# Reading a nanobody interface, swap by swap

A histidine sits near the end of a helix, just before a short loop that carries a leucine. It marks our site on the target, a DUF3144 domain-containing protein from Gammaproteobacteria. The binder is a nanobody of 121 residues. Every structure and outcome here comes from computation, and none from experiment.

Target sequence: MTAPKTDDDLYWDQVDAFLEQANNACDNADPGVVAAALLNAAARFNAFVVAHASLDKKEFADDVEGTTHFISGRFRDQLKAHMEDYRDHYAELIGTREHPEG

Starting nanobody: QVQLVESGGGLVQAGDSLRLSCAASGLTGSLLAMGWFRQAPGREREFVASILISYGLTYGTDSVKGRFAISRDNAKNTMYLQMNSLKPEDTAVYYCAAKVIDKRLRSSLYWGQGTQVTVSS

This is the structural model for those sequences.
């Protein structure tokens, strides 16, 4: 019997689904291009959500800078955490193989 | 159906505090935001404060900043407006508003019936 998924579980499931799509996209595109596209798509969708959530056109317009700052800060913290994870587990996560001496 | 029920209004003296509540029920989609508007006699309805649910980000119009604070109880879909240092110019009917988005990404704006706040000098 499986416990019901929590909101946190659903969030990470969705993160994993986006990562799987990005990994699949790398079959036909440079990983740097895929990463840039994801960043742009994330920016567009967050702007969509904020705009649709807005209750007042003037308040939305007046708060573009503050809202952008808030969401950018959240992304920065997430990126830093992931960069630190790669730093701390570099050999395990990167797995670069060098050609041994004959 | 979506219903918004305000409570907590009343008659108070200048400088007093009040706490308004708005309970949302019958949601037909994802709740994106809740907020407060107010309307004084002979004036147009004006934005007061809001909270974007997924972000926890709050907004407030300049005339209430530092005096009013908006908050939400996630478990109960209930939003609050703490109103401190009330002034006679805060006298109005206060309306709760909620924005709900369906799975087809169409948003709908819902209003409560309003609660009267009267601040005497």
């Amino acid at each position: 019997m499986t416990a019901p998924k929590t909101d946190d579980d659903l969030y990470w499931d969705q993160v994993d689904a986006f990562l799987e799509q990005a990994n699949n996209a790398c079959d036909n595109a440079d990983p740097g291009v895929v990463a840039a596209a994801l960043l742009n798509a994330a920016a567009r969708f967050n702007a969509f959500v904020v705009a649709h959530a807005s209750l007042d056109k003037k308040e939305f317009a007046d708060d573009v800078e503050g809202t952008t700052h808030f969401i950018s800060g959240r992304f920065r913290d997430q990126l830093k955490a992931h960069m630190e994870d790669y730093r701390d587990h570099y050999a395990e996560l990167i797995g670069t193989r060098e050609h041994p001496e004959g | 159906q979506v219903q918004l029920v305000e409570s907590g209004g009343g008659l108070v003296q200048a400088g007093d505090s009040l706490r308004l509540s708005c309970a949302a029920s019958g949601l037909t989609g994802s709740l994106l935001a809740m907020g407060w508007f107010r309307q004084a006699p002979g004036r147009e309805r004006e934005f007061v404060a809001s909270i974007l649910i997924s972000y926890g980000l709050t907004y407030g119009t300049d005339s209430v900043k530092g005096r009013f604070a908006i908050s939400r109880d996630n478990a109960k879909n209930t939003m609050y407006l703490q109103m401190n240092s009330l002034k006679p110019e805060d006298t109005a009917v206060y309306y709760c508003a909620a924005k709900v988005i369906d799975k087809r990404l169409r948003s709908s704006l819902y209003w409560g019936q309003g609660t009267q706040v009267t601040v005497s000098s």

Numbering runs sequentially along each chain, without an antibody scheme. The histidine is the target's His52, and the leucine its Leu55. Each round makes one swap in the template, meaning the best nanobody so far.

## 1. Leu32→Thr

Think of Leu32→Thr, in CDR1, as a predicted downgrade to binding. The leucine rests against the target's His52 and Ala53. Threonine is shorter and more polar, so it may cover them poorly, but the variant yields no reliable pose to inspect.

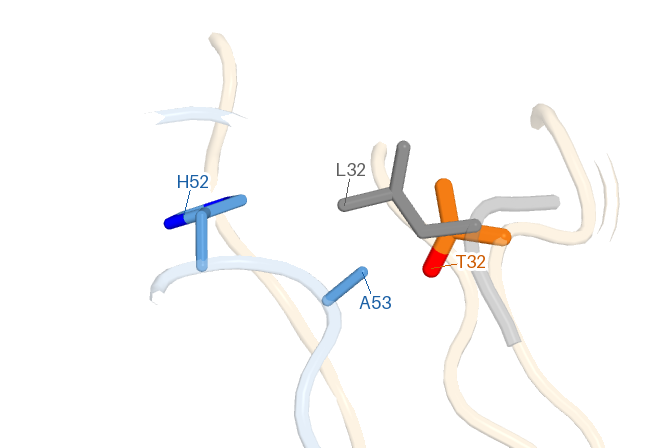
Leu32→Thr beside the target's His52 and Ala53, with the old side chain gray, the new one orange and target residues blue. The close-ups each come from a single predicted structure, whose polar contacts are dashed; some don't hold up in repeat predictions, and the text doesn't count them.

## 2. Leu52→Lys

Against the target, the Leu52→Lys variant is predicted to perform better than the template. This CDR2 leucine lies on the target's Val50 and Ala53. Lysine keeps both contacts and adds a salt bridge to the target's Glu59, probably because it combines a greasy stem with a charged tip.

Nearby, the binder's Ser50 trades packing on the target's Leu55 for a hydrogen bond to Glu59. The binder's Tyr59 loses its hydrogen bond to the target's Thr67, and its Phe47 leaves the target's Asp56. Lys52 joins the template.

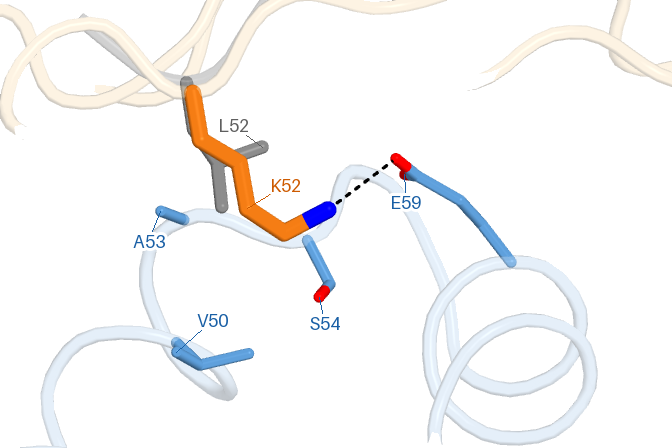
Leu52→Lys with the target's Val50, Ala53, Ser54 and Glu59.

## 3. Ser107→Arg

The Ser107→Arg variant's modelled grip on the target is far looser than before. This CDR3 serine both hydrogen-bonds to and packs against the target's His52. Arginine keeps only the hydrogen bond, and other contacts shift, with the binder's Leu105 leaving the target's Phe48. The long side chain may be too bulky here.

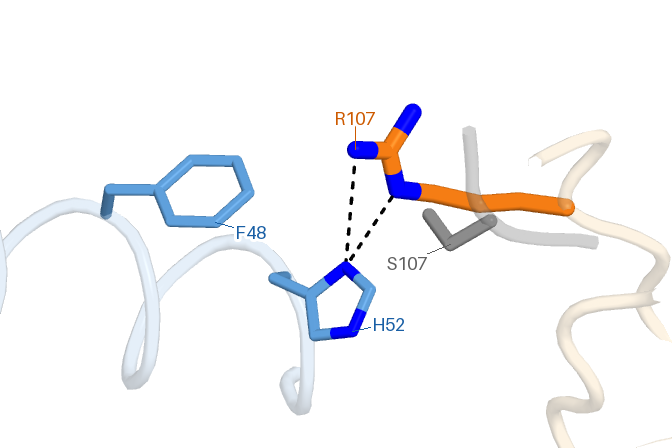
Ser107→Arg with the target's Phe48 and His52.

## 4. Lys99→Tyr

If Lys99→Tyr is tested, it is expected to come out far behind the template. This CDR3 lysine hydrogen-bonds to the backbone of the target's His52 and Ser54 and leans on Leu55. Tyrosine packs against His52 and Leu55 but makes neither bond, and the binder's Ser107 also loses its bond to His52. Packing seems a poor substitute.

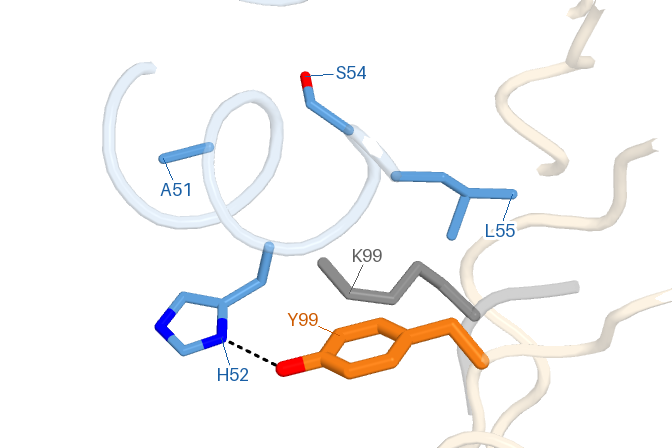
Lys99→Tyr with the target's Ala51, His52, Ser54 and Leu55.

## 5. Leu105→Ser

The Leu105→Ser variant's affinity is estimated to be close to the template's. Both side chains touch the target's Phe48 from CDR3, so this contact apparently does not need a large hydrophobic residue. Leucine stays.

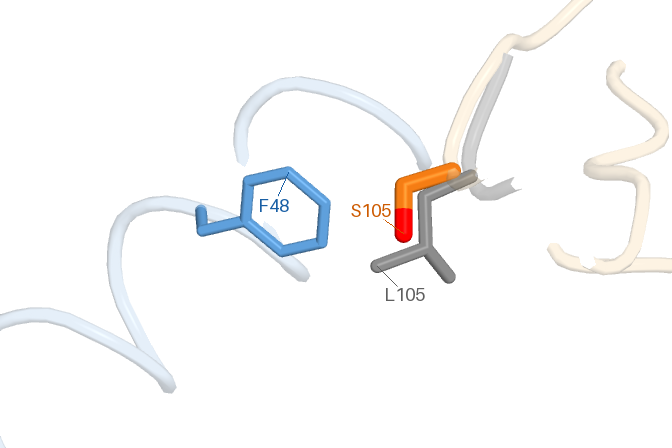
Leu105→Ser with the target's Phe48.

## 6. Tyr55→Val

For this binder, Tyr55→Val is predicted to hinder binding. The CDR2 tyrosine hydrogen-bonds to the target's Asn46 and nestles among Val49, Val50, Phe70 and Ile71. Of those, valine reaches only Phe70, though the binder's backbone still bonds to the target's Arg74. This hydrophobic patch seems to suit a large ring with a polar tip.

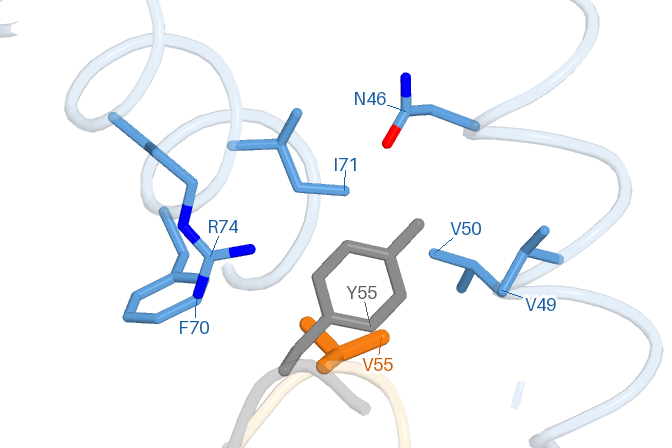
Tyr55→Val with the target's Asn46, Val49, Val50, Phe70, Ile71 and Arg74.

## 7. Ala97→Met

Think of Ala97→Met as a large downgrade to predicted binding. The alanine, at the base of CDR3, only grazes the target's Leu55. Methionine may overcrowd the spot, but with no trustworthy pose for the variant, that remains a guess.

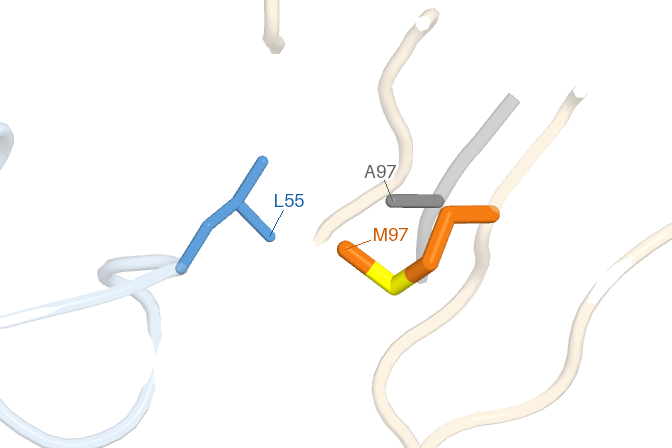
Ala97→Met with the target's Leu55.

## 8. Ser54→Glu

The Ser54→Glu variant is predicted to perform on par with the template. Serine and glutamate alike only brush the target's Arg74 from CDR2. Opposite charges can attract, but no salt bridge appears, and serine stays.

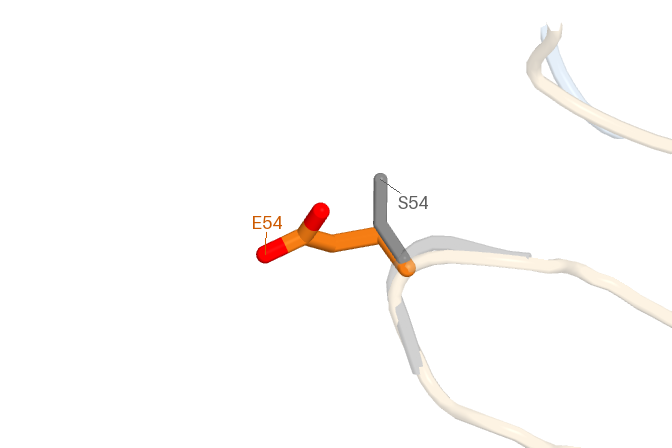
Ser54→Glu, with no target residue near enough to be drawn.

## 9. Leu57→Asn

The Leu57→Asn variant's computed grip is no tighter or looser than before. This CDR2 leucine touches the target's Thr67 and Phe70, while asparagine keeps only Phe70. The binder's Lys52 and Tyr55 also lose some packing. The contacts do not explain why this costs so little, and leucine remains for the next round.

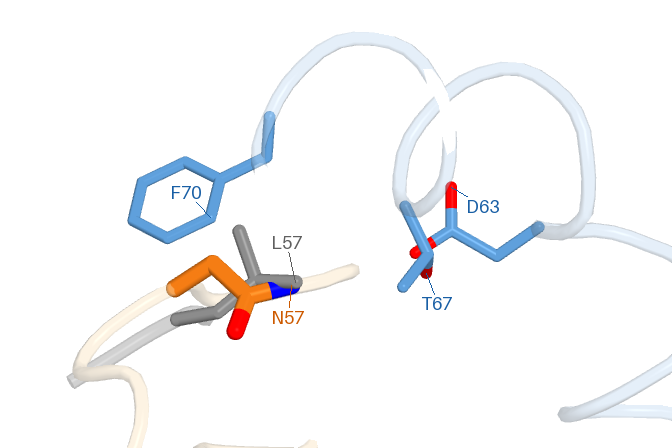
Leu57→Asn with the target's Asp63, Thr67 and Phe70.

## 10. Leu109→Tyr

If tested, Leu109→Tyr should come out level with the template, by prediction. The CDR3 leucine hardly reaches the target's Leu55, whereas tyrosine packs against it and hydrogen-bonds to its backbone. However, the binder's Tyr59 leaves the target's Asp63, and its Ile101 leaves the target's His52. Gains and losses may cancel, and the swap is not kept.

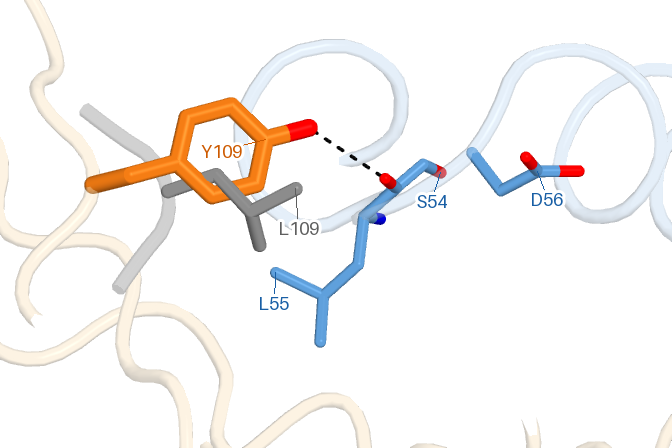
Leu109→Tyr with the target's Ser54, Leu55 and Asp56.

## 11. Leu32→Ala

The Leu32→Ala variant's affinity is estimated to be lower than the template's. Alanine still touches the target's Ala53 but no longer His52, and the binder's Ser107 loses its hold on that histidine too. Together with the threonine result, this suggests that position 32 needs leucine's hydrophobic reach.

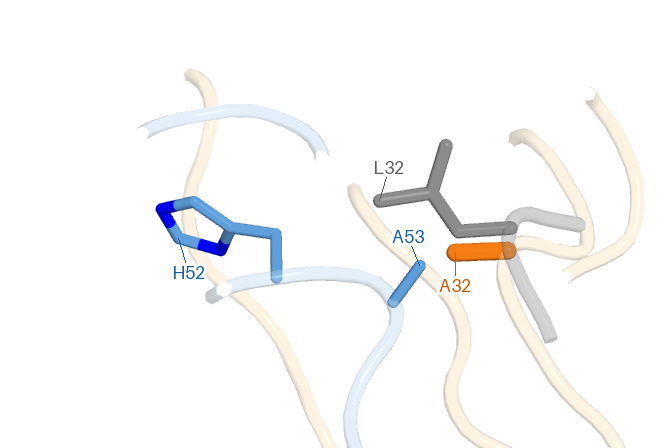
Leu32→Ala with the target's His52 and Ala53.

## 12. Lys99→Asp

Lys99→Asp hinders binding in the prediction. Aspartate only skims the target's His52, Ala53 and Leu55, and both of lysine's bonds to the target backbone disappear. Backbone carbonyls need a hydrogen-bond donor, which a short, negatively charged side chain cannot supply. That probably contributes to the loss.

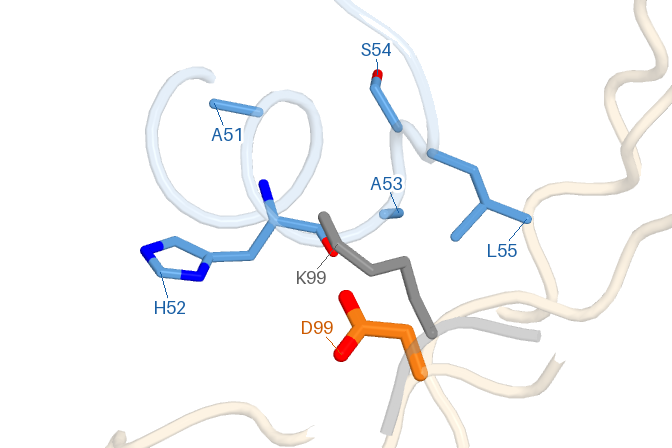
Lys99→Asp with the target's Ala51, His52, Ala53, Ser54 and Leu55.

## 13. Leu109→Met

Think of Leu109→Met as a neutral swap for predicted binding. Methionine turns leucine's glancing touch on the target's Leu55 into real packing, and the binder's Ser50 also meets that residue. As with tyrosine, closer contact here brings no clear benefit, so leucine stays.

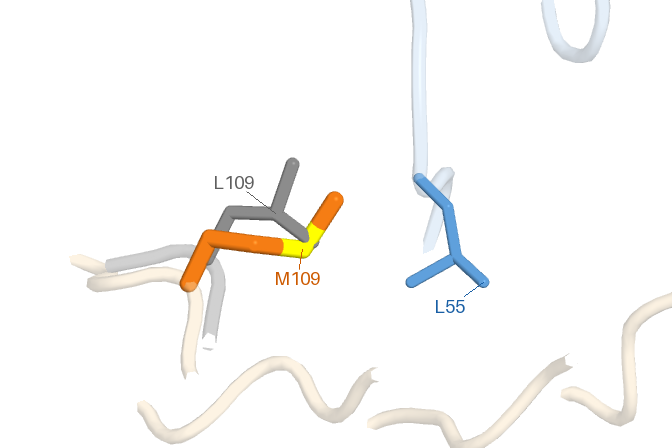
Leu109→Met with the target's Leu55.

## 14. Lys99→His

Against the target, the Lys99→His variant is expected to perform far worse than the template. Histidine keeps the bond to the backbone of the target's His52 and the packing on Leu55, but misses Ser54.

Like tyrosine and aspartate, it also separates the binder's Ile101 from the target's His52, and its Tyr59 from the target's Asp63. Lysine's long, flexible chain and charged amine seem uniquely suited, among these side chains, to reaching both backbone sites.

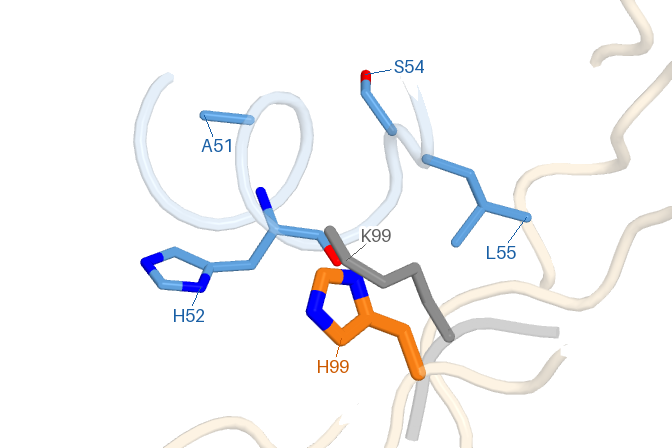
Lys99→His with the target's Ala51, His52, Ser54 and Leu55.

## 15. Leu57→Tyr

The Leu57→Tyr variant's predicted grip is tighter than before. Tyrosine retains leucine's contacts with the target's Thr67 and Phe70, extends over Gly66 and Asp63, and hydrogen-bonds to Asp63. The binder's Lys52 also settles against the target's Ser54.

Glycine leaves a helix surface open, so a flat ring can plausibly lie close while its hydroxyl finds the acid. Neither leucine nor asparagine spans that stretch. Tyr57 joins the template.

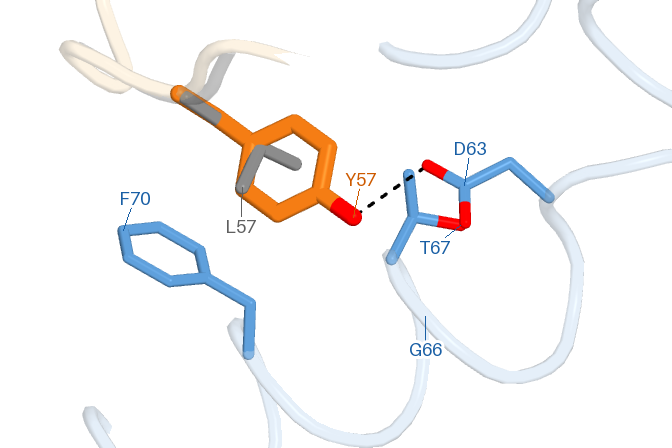
Leu57→Tyr with the target's Asp63, Gly66, Thr67 and Phe70.

## 16. Ala33→Gly

In a test, Ala33→Gly is expected to finish level with the template. This CDR1 alanine packs against the target's Ala53, which glycine only grazes. The binder's Ile101 gains contact with the target's Phe48, while its Tyr59 leaves the target's Glu59. The methyl group seems dispensable, but alanine stays.

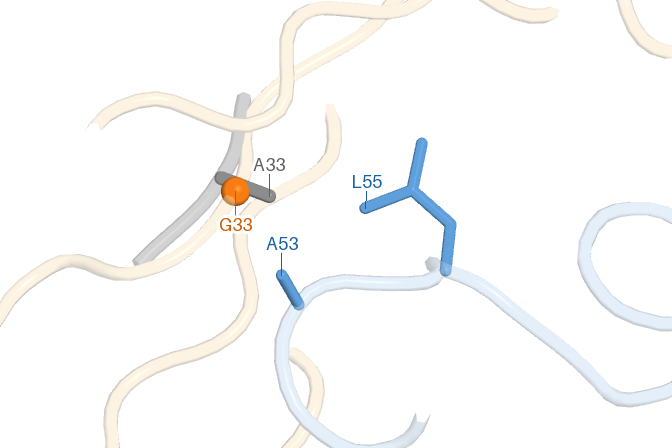
Ala33→Gly with the target's Ala53 and Leu55.

## 17. Lys103→Pro

The Lys103→Pro variant's estimated affinity is close to the template's. Neither side chain makes lasting contact with the target, and this part of CDR3 apparently tolerates proline's rigidity. The template is unchanged.

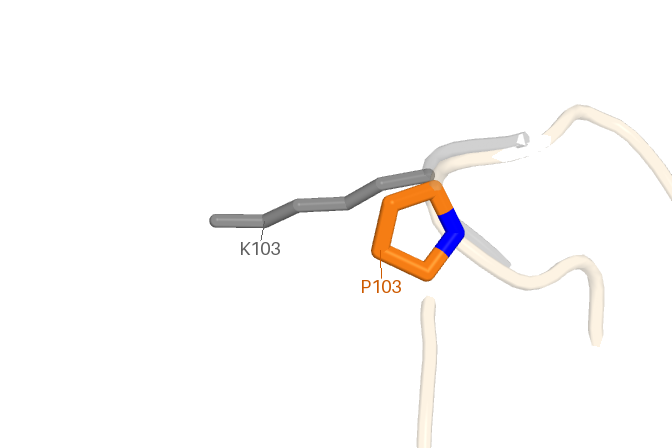
Lys103→Pro, with no target residue within drawing range.

## What this target wants

The best design carries Leu52→Lys and Leu57→Tyr, both in CDR2. It is predicted to bind far better than the starting nanobody, and its interface is modelled with confidence.

Final nanobody: QVQLVESGGGLVQAGDSLRLSCAASGLTGSLLAMGWFRQAPGREREFVASIKISYGYTYGTDSVKGRFAISRDNAKNTMYLQMNSLKPEDTAVYYCAAKVIDKRLRSSLYWGQGTQVTVSS

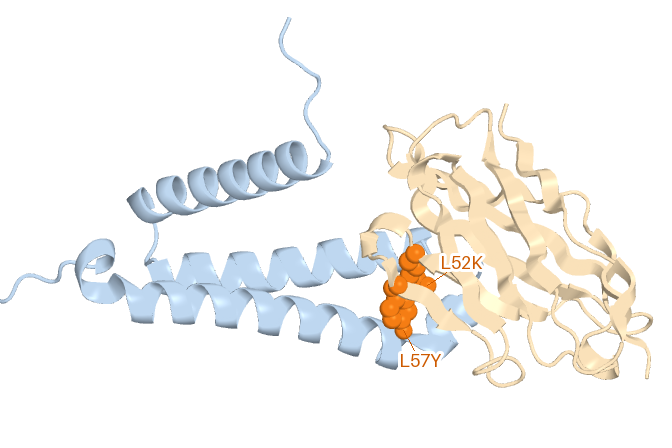
The final complex, with the target pale blue, the binder pale orange and the side chains that differ from the start as orange spheres.

The predictions favor a CDR2 that combines packing with polar contacts. The binder's Lys52 lays its stem on the target's Val50 and Ala53 and pairs its charge with Glu59. The binder's Tyr55 fills the target's hydrophobic patch and bonds to Asn46, while its Tyr57 covers the helix from Asp63 to Phe70.

Around the target's His52, they favor the binder's hydrophobic Leu32, small polar Ser107 and long Lys99, which reaches the target backbone. Binder positions 33, 54, 103, 105 and 109 tolerate the swaps tried without clear gain.

The predictions argue against shrinking the binder's Leu32 or Tyr55, putting bulk at its positions 97 or 107, and replacing its Lys99 with a ring or an acid. The favored swaps keep the old side chain's packing and add a polar bond to an acidic target residue.